A tyrosine near the C-terminus was the only aromatic residue in this site on a Tlde1 domain-containing protein from Pseudomonadota. The rest of the site consisted of strands and loops rich in glycine and alanine, and the binder was a 66-residue helical minibinder. All structures and binding effects described here were predicted by computation, and none was measured.

Target sequence: MWIYSQALGTIYRQSVVGDKPTAMEAGYAGGGAGLNNPDMQCLEDTGPIPRGDYVIGAPVVGPTDYALPLIPKPGTDVCNPPRKNFYIHGDYKRTEPPRRTGAASHGCIVMSRATRQNIWESGDTDLRVVDYSV

Starting binder: QLDLDNPSDEQEFEIALILRKARHDIRVFIKEAGNKAGLTPAQQNALLEELMEIAEKRVREYFAQQ

In silico complex, binder last:
């Protein structure tokens, strides 16, 4: 299982159930006041990807190359209105340069190319998004 | 394309995690205190960014001495 902490903007690996997850990369999700802010997860285009469980899809050319689509599992879509179209993608967006402040994310998880490749090549397609603690 | 190495520098990764934990704690404090003081969310976020600049400078100074 892969685990993303909204508040830490960090992807974790848990290869074995019951093991302590290992921090793999500090990326981010959301922008402005919503950057890595669990309290704003339902604010469209600003807050991070909502908490819940997702399936990681095969890499596509989306917001960046090697973007991993994130398909919400049943019960994950808790926002009203629903927030959709999330990816794990690169730090560069077509319309915005990469920024330390999260300017490249309207809610998607931003991670390096190497991390995105490692995620997909692992064969583990389960992602859990949590508020802070893994 | 600047999908840089994921944390190829162990120290930079450690710094990033320390600062993200600090950012979360400071944001929680600013939300409570700022709401009581009548600060807008925009004012609270601006204060957070100022405090994070100070925190980052101090943390990087510490690690530069290691």
């Amino acid at each position: 299982m892969w685990i993303y902490s909204q508040a830490l903007g960090t992807i974790y690996r848990q290869s074995v159930v019951g093991d302590k997850p290992t921090a793999m990369e500090a990326g981010y999700a959301g922008g402005g006041a919503g950057l890595n802010n669990p309290d704003m997860q339902c604010l469209e285009d600003t807050g991070p990807i909502p908490r819940g469980d997702y399936v990681i899809g095969a890499p596509v050319v989306g917001p960046t190359d090697y973007a991993l689509p994130l398909i919400p599992k049943p019960g994950t879509d808790v926002c009203n209105p629903p927030r959709k179209n999330f990816y794990i993608h690169g730090d560069y967006k077509r319309t915005e340069p990469p920024r330390r402040t999260g300017a490249a994310s309207h809610g998607c998880i931003v991670m390096s190319r190497a991390t995105r490749q490692n995620i997909w090549e692992s064969g583990d397609t389960d992602l859990r998004v949590v508020d802070y603690s893994v | 394309q600047l999908d840089l190495d994921n944390p190829s520098d162990e120290q930079e990764f450690e710094i990033a995690l320390i600062l993200r934990k600090a950012r979360h704690d400071i944001r929680v404090f600013i939300k409570e205190a700022g709401n009581k003081a009548g600060l807008t969310p925009a004012q609270q976020n601006a204060l957070l960014e100022e405090l994070m600049e100070i925190a980052e400078k101090r943390v990087r100074e510490y690690f530069a001495q290691q």

The binder's first helix supplied most of the starting interface, and its second helix reached target Ala33. Each trial mutated the best design so far, called the reference, and was compared with it.

Trial 1 combined P7R, in the binder's N-terminal loop, with F13A in the first helix. Pro7 had grazed target Glu25, while Phe13 had rested on the target strand from Ala23 to Ala26. The variant scored far below the reference and could not be placed confidently. Losing the ring's broad contact was the likelier cause, although neither mutation was tested alone.

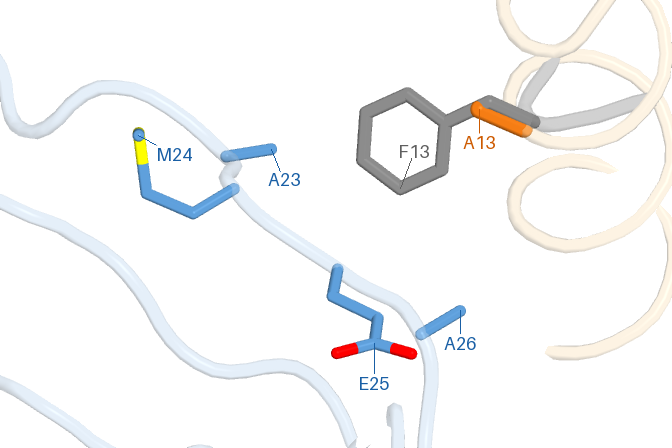
F13A, with the old side chain gray, the new one orange, and target Ala23, Met24, Glu25 and Ala26 blue. Each close-up shows one of several predicted models, with close polar atoms joined by dashes; the discussion ignores those that don't recur across predictions.

Trial 2 changed the same phenylalanine with F13V and added N45S, where the second helix met target Ala33. Predicted affinity decreased sharply, and no reliable pose emerged. Valine is hydrophobic but may have been too short to cover the strand.

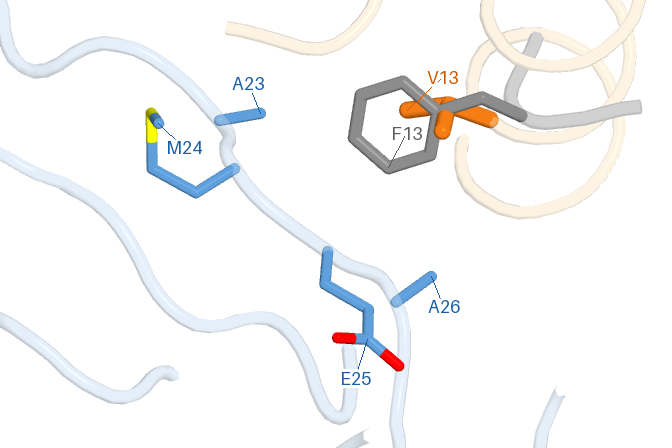
F13V beside target Ala23 through Ala26.

In trial 3, F13R accompanied R27Y, further along the first helix. Arg27 had hydrogen-bonded to the backbone of target Leu35 and Asn36 and leaned on Asn37. The pair was predicted to be very harmful, leaving the binding mode uncertain. All three variants lacking Phe13 had fared badly, suggesting that the strand suited a large nonpolar ring, though each carried a second mutation.

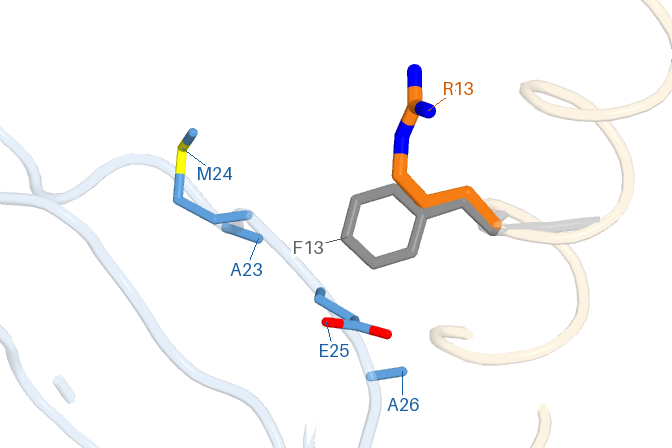
F13R overlaid on the reference pose, with target Ala23 through Ala26.

Trial 4 made the single mutation R20N, midway along the first helix. Arg20 had hydrogen-bonded to the backbone of target Leu8, Gly9 and Gly27 and lain against Leu8 and Ala26. The change was predicted to improve binding and entered the reference. Asn20 kept the bonds to Leu8 and Gly27 and the packing against Leu8. The pose shifted: binder Leu17 moved from target Thr10 to Ala26, and binder Phe13 left target Ala23 and Ala26. A short amide may have satisfied the backbone at less cost in flexibility than arginine.

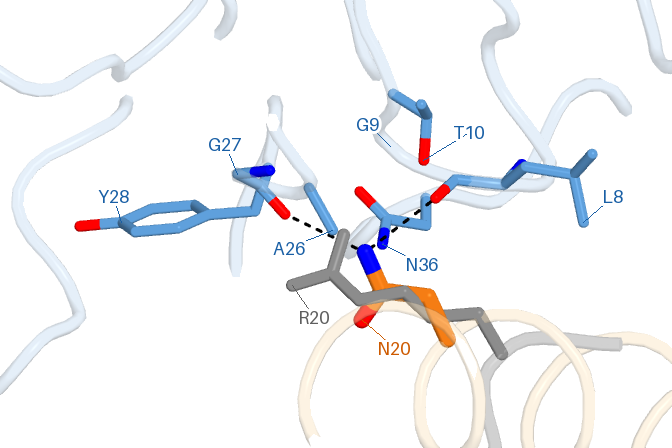
R20N among target Leu8, Gly9, Ala26 and Gly27.

Trial 5 paired N6A, at a loop position with no steady partner, with L17E, at the leucine now resting on target Ala26. The result was predicted to be neutral and was not kept. Glu17 only brushed Ala26, while a shift brought binder Phe13 onto target Ser112 and binder Arg23 near the like-charged target Arg100. Gains and losses may have cancelled.

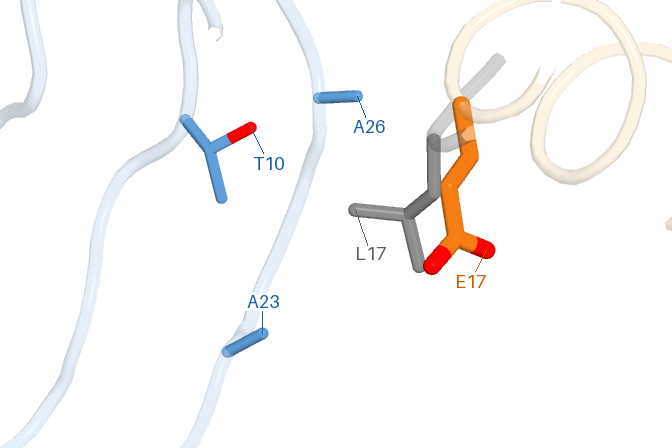
L17E near target Thr10, Ala23 and Ala26.

D5L and K21V made up trial 6. The loop residue Asp5 had lightly touched target Ser112 and Ala114, and Lys21 in the first helix had skimmed target Leu8 and Tyr132. Predicted affinity fell steeply. In the altered pose, Leu5 had no lasting contact and Val21 only grazed Leu8. Such small contact losses did not explain the size of the drop.

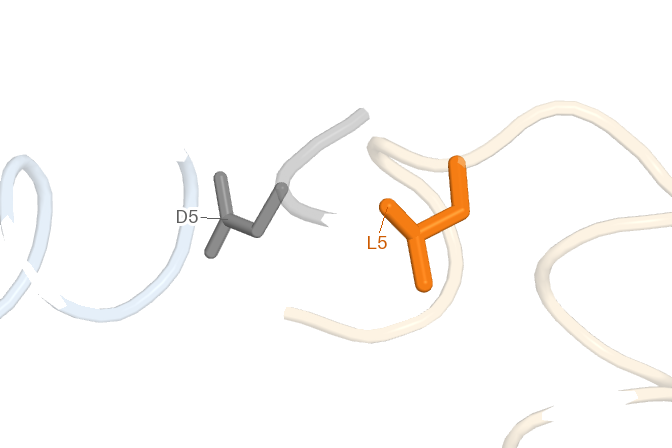
D5L, with the old binder overlaid on the new pose and no target residue close enough to draw.

Trial 7 introduced N20Y and H24F. Asn20 had bonded to the target backbone, and His24, one helical turn away, had lain against target Ala7 and Tyr132. Together they were predicted to be strongly deleterious, and no dependable complex formed. Tyrosine was possibly too bulky for the asparagine's place, and phenylalanine lacked histidine's polar nitrogens.

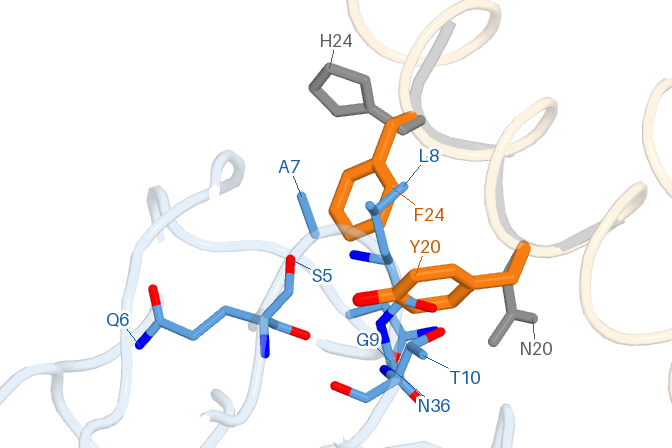
N20Y and H24F overlaid on the reference pose, near target Ala7, Leu8, Gly9 and Asn36.

Trial 8 applied R27K to the arginine holding the target's Leu35 to Asn37 loop, and N45M to the asparagine on target Ala33. This design scored below the reference. Met45 still met Ala33, and a shift put binder Asn20 against target Ala26, but Lys27 retained only the bond to Asn36. Lysine's single amine probably could not span the loop as arginine's guanidinium had.

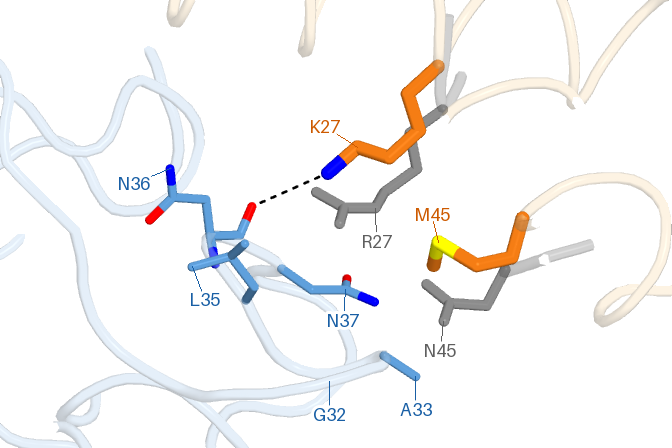
R27K and N45M with target Ala33, Leu35, Asn36 and Asn37.

In trial 9, L4M altered a loop residue without steady contacts, and H24V replaced the histidine against target Ala7 and Tyr132. The combination was predicted to impair binding severely. No trustworthy pose remained, perhaps because a short, branched valine could not reproduce the flat ring's fit.

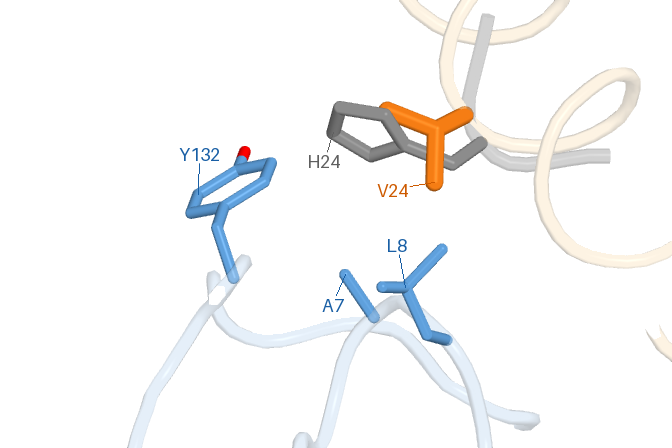
H24V beside target Ala7, Leu8 and Tyr132.

Trial 10 joined V28H, at a first-helix position with no regular partner, to N45Q, at the contact with target Ala33. It scored far below the reference. The binder moved, yet Gln45 still touched Ala33 and His28 found no stable contact, so the contacts offered no explanation.

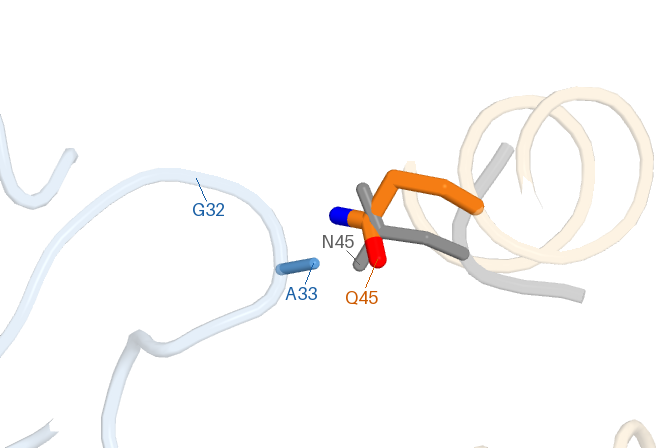
N45Q next to target Gly32 and Ala33.

Trial 11 repeated N45Q, this time with K21Q, at the lysine that had skimmed target Leu8 and Tyr132. Predicted affinity increased, and both mutations were carried forward. In an adjusted pose, Gln21 settled against Leu8 and hydrogen-bonded to Tyr132, while Gln45 stayed on Ala33. Glutamine's reach and polar tip, both missing from the earlier Val21, plausibly helped, although K21Q was not isolated. The result also cast suspicion on V28H in the preceding trial.

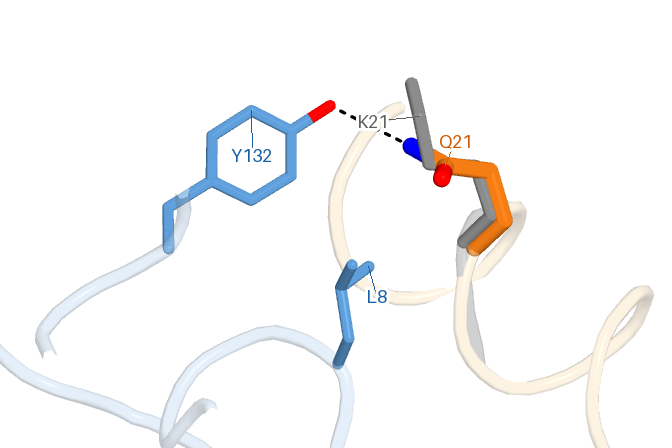
K21Q with target Leu8 and Tyr132.

Trial 12 tested P7F alone, at a loop proline that by then had no steady target contact. It was predicted to be harmless but was not retained. Phe7 also found no partner, which presumably explained the indifference.

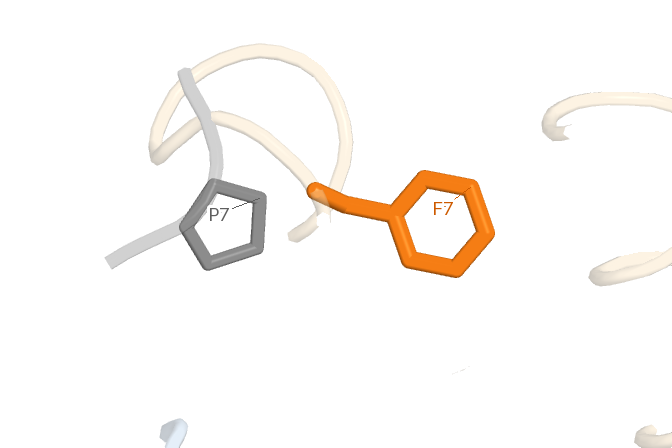
P7F, with no target residue near enough to draw.

Trial 13 brought N20L and H24Q to the asparagine bonded to target Leu8 and Gly27 and the histidine on target Ala7 and Tyr132. A large decrease in predicted affinity followed, with no convincing placement. Leucine's side chain could not make those hydrogen bonds, but losing the histidine ring may have mattered as much.

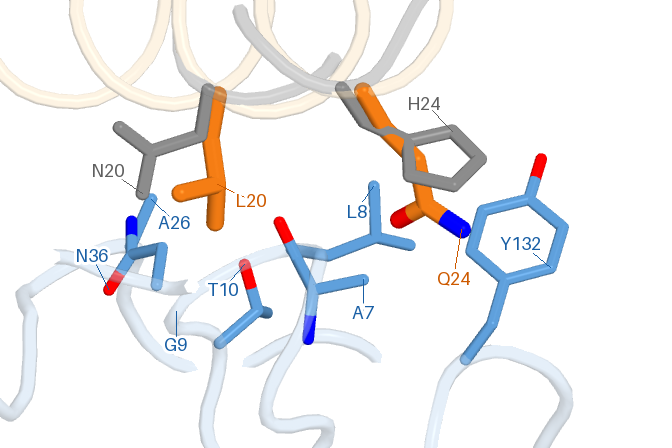
N20L and H24Q overlaid on the reference pose, near target Ala7, Leu8, Ala26 and Tyr132.

Trial 14 put a tyrosine in each helix through R23Y and E49Y. Arg23 had leaned on target Leu35, and Glu49 had just reached target Gly32. The variant scored about level with the reference, which stood. Tyr23 bonded to the Leu35 backbone and lay against Leu35 and Asn36, and Tyr49 bonded to the Gly32 backbone. As the pose moved, binder Arg27 traded its backbone bonds for a hydrogen bond to target Asn37 and a salt bridge to target Asp39, and binder Ala16 left target Ala26. The new contacts apparently only offset the lost ones.

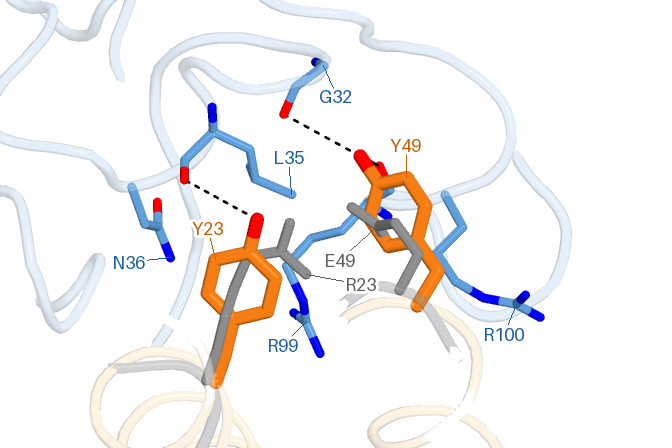
R23Y and E49Y near target Gly32, Leu35 and Asn36.

Trial 15 coupled L4I, at the unengaged loop leucine, with K31E, at a first-helix lysine salt-bridged to target Asp39. The pair was predicted to be neutral and was not adopted. Glu31 now sat near a like charge, and a shift cost binder Ala16 its contact with target Ala26 and binder Arg27 its bond to target Leu35. The contacts did not explain this tolerance, though it suggested that the salt bridge contributed little.

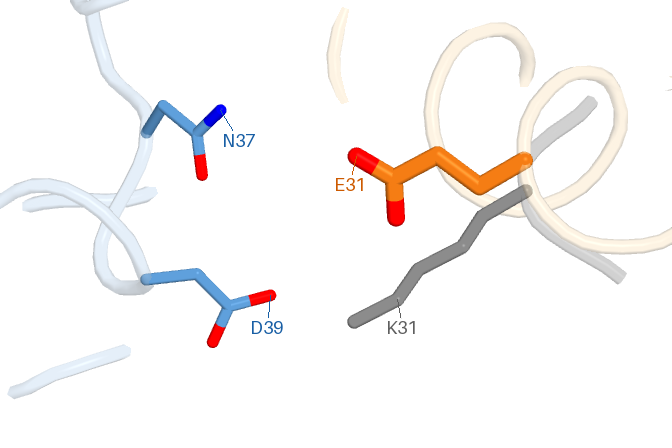
K31E beside target Asn37 and Asp39.

Trial 17's neighbours aside, the histidine on target Ala7 and Tyr132 was the subject of trial 16, which combined H24D with R60V, at a second-helix position without steady contacts. Binding was predicted to be greatly impaired, and the pose became uncertain. Aspartate, like phenylalanine, valine and glutamine before it, lacked histidine's combination of a flat ring and polarity, which this spot seemed to prefer.

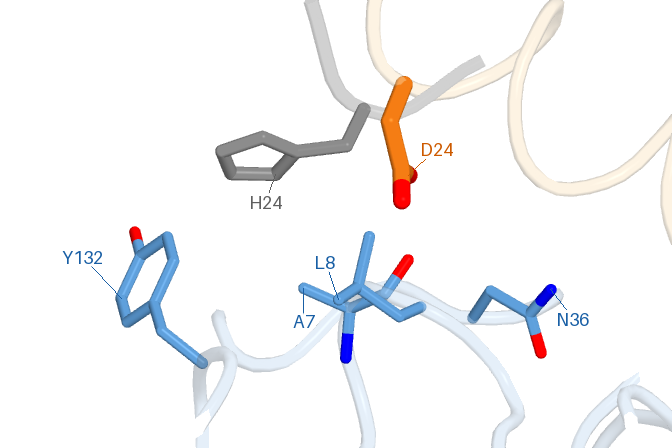
H24D among target Ala7, Leu8, Asn36 and Tyr132.

Trial 17 made E14Q and A16G in the first helix. Glu14 had no consistent partner, and Ala16 had rested on target Ala26. The mutations were predicted to be beneficial, and both joined the reference. Gln14 remained unengaged, Gly16 only brushed Ala26, and binder Leu17 moved from target Ala26 to Ala23. Removing a methyl group may have eased the fit, or removing a charge may have reduced repulsion from target Glu25; the two effects were not separated.

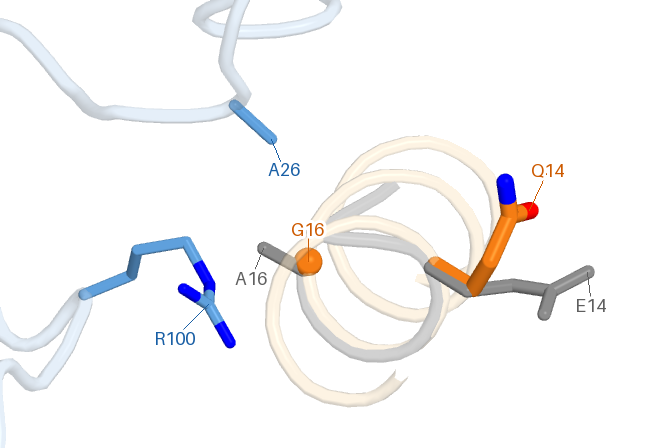
A16G and E14Q with target Ala26 and Arg100.

Trial 18 applied N20D alone to the asparagine bonded to the backbone of target Leu8 and Gly27. It scored far below the reference and yielded no reliable pose. Aspartate has nearly the same shape, but its charged side chain cannot donate hydrogen bonds. Since arginine and asparagine both can, the target's backbone carbonyls probably required a donor here.

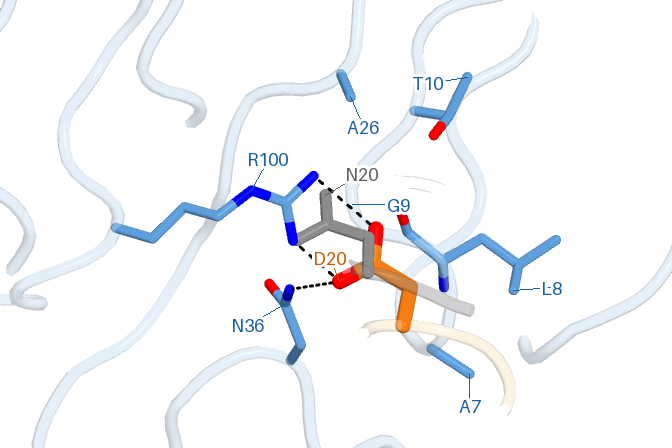
N20D among target Ala7, Leu8, Gly9 and Ala26.

The best design carried E14Q, A16G, R20N, K21Q and N45Q. It scored far above the start and had a confidently predicted interface.

Final binder: QLDLDNPSDEQEFQIGLILNQARHDIRVFIKEAGNKAGLTPAQQQALLEELMEIAEKRVREYFAQQ

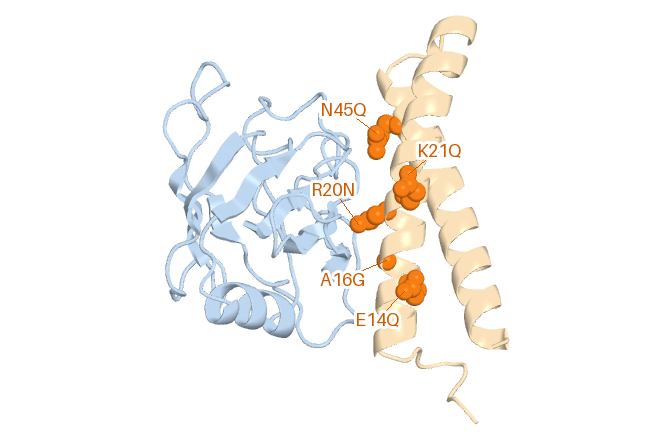
The final complex, with the target pale blue, the binder pale orange, and side chains differing from the start as orange spheres.

Overall, the predictions favored a helix that combined ring packing with hydrogen bonds to the target's backbone. On the binder, that meant a large nonpolar ring at position 13 over target Ala23 to Glu25, a compact donor at 20 for target Leu8 and Gly27, histidine at 24 against target Ala7 and Tyr132, and arginine at 27 along target Leu35 to Asn37. Of these, only position 20 was tested by single mutations. Binder Gln21 added a bond to target Tyr132, while binder Leu17, Arg23 and Gln45 covered target Ala23, Leu35 and Ala33, respectively. Binder position 7 and the charge at 31 appeared tolerant. The predictions disfavored designs that replaced Phe13 or His24, shortened Arg27, or put an acidic or bulky hydrophobic side chain at position 20.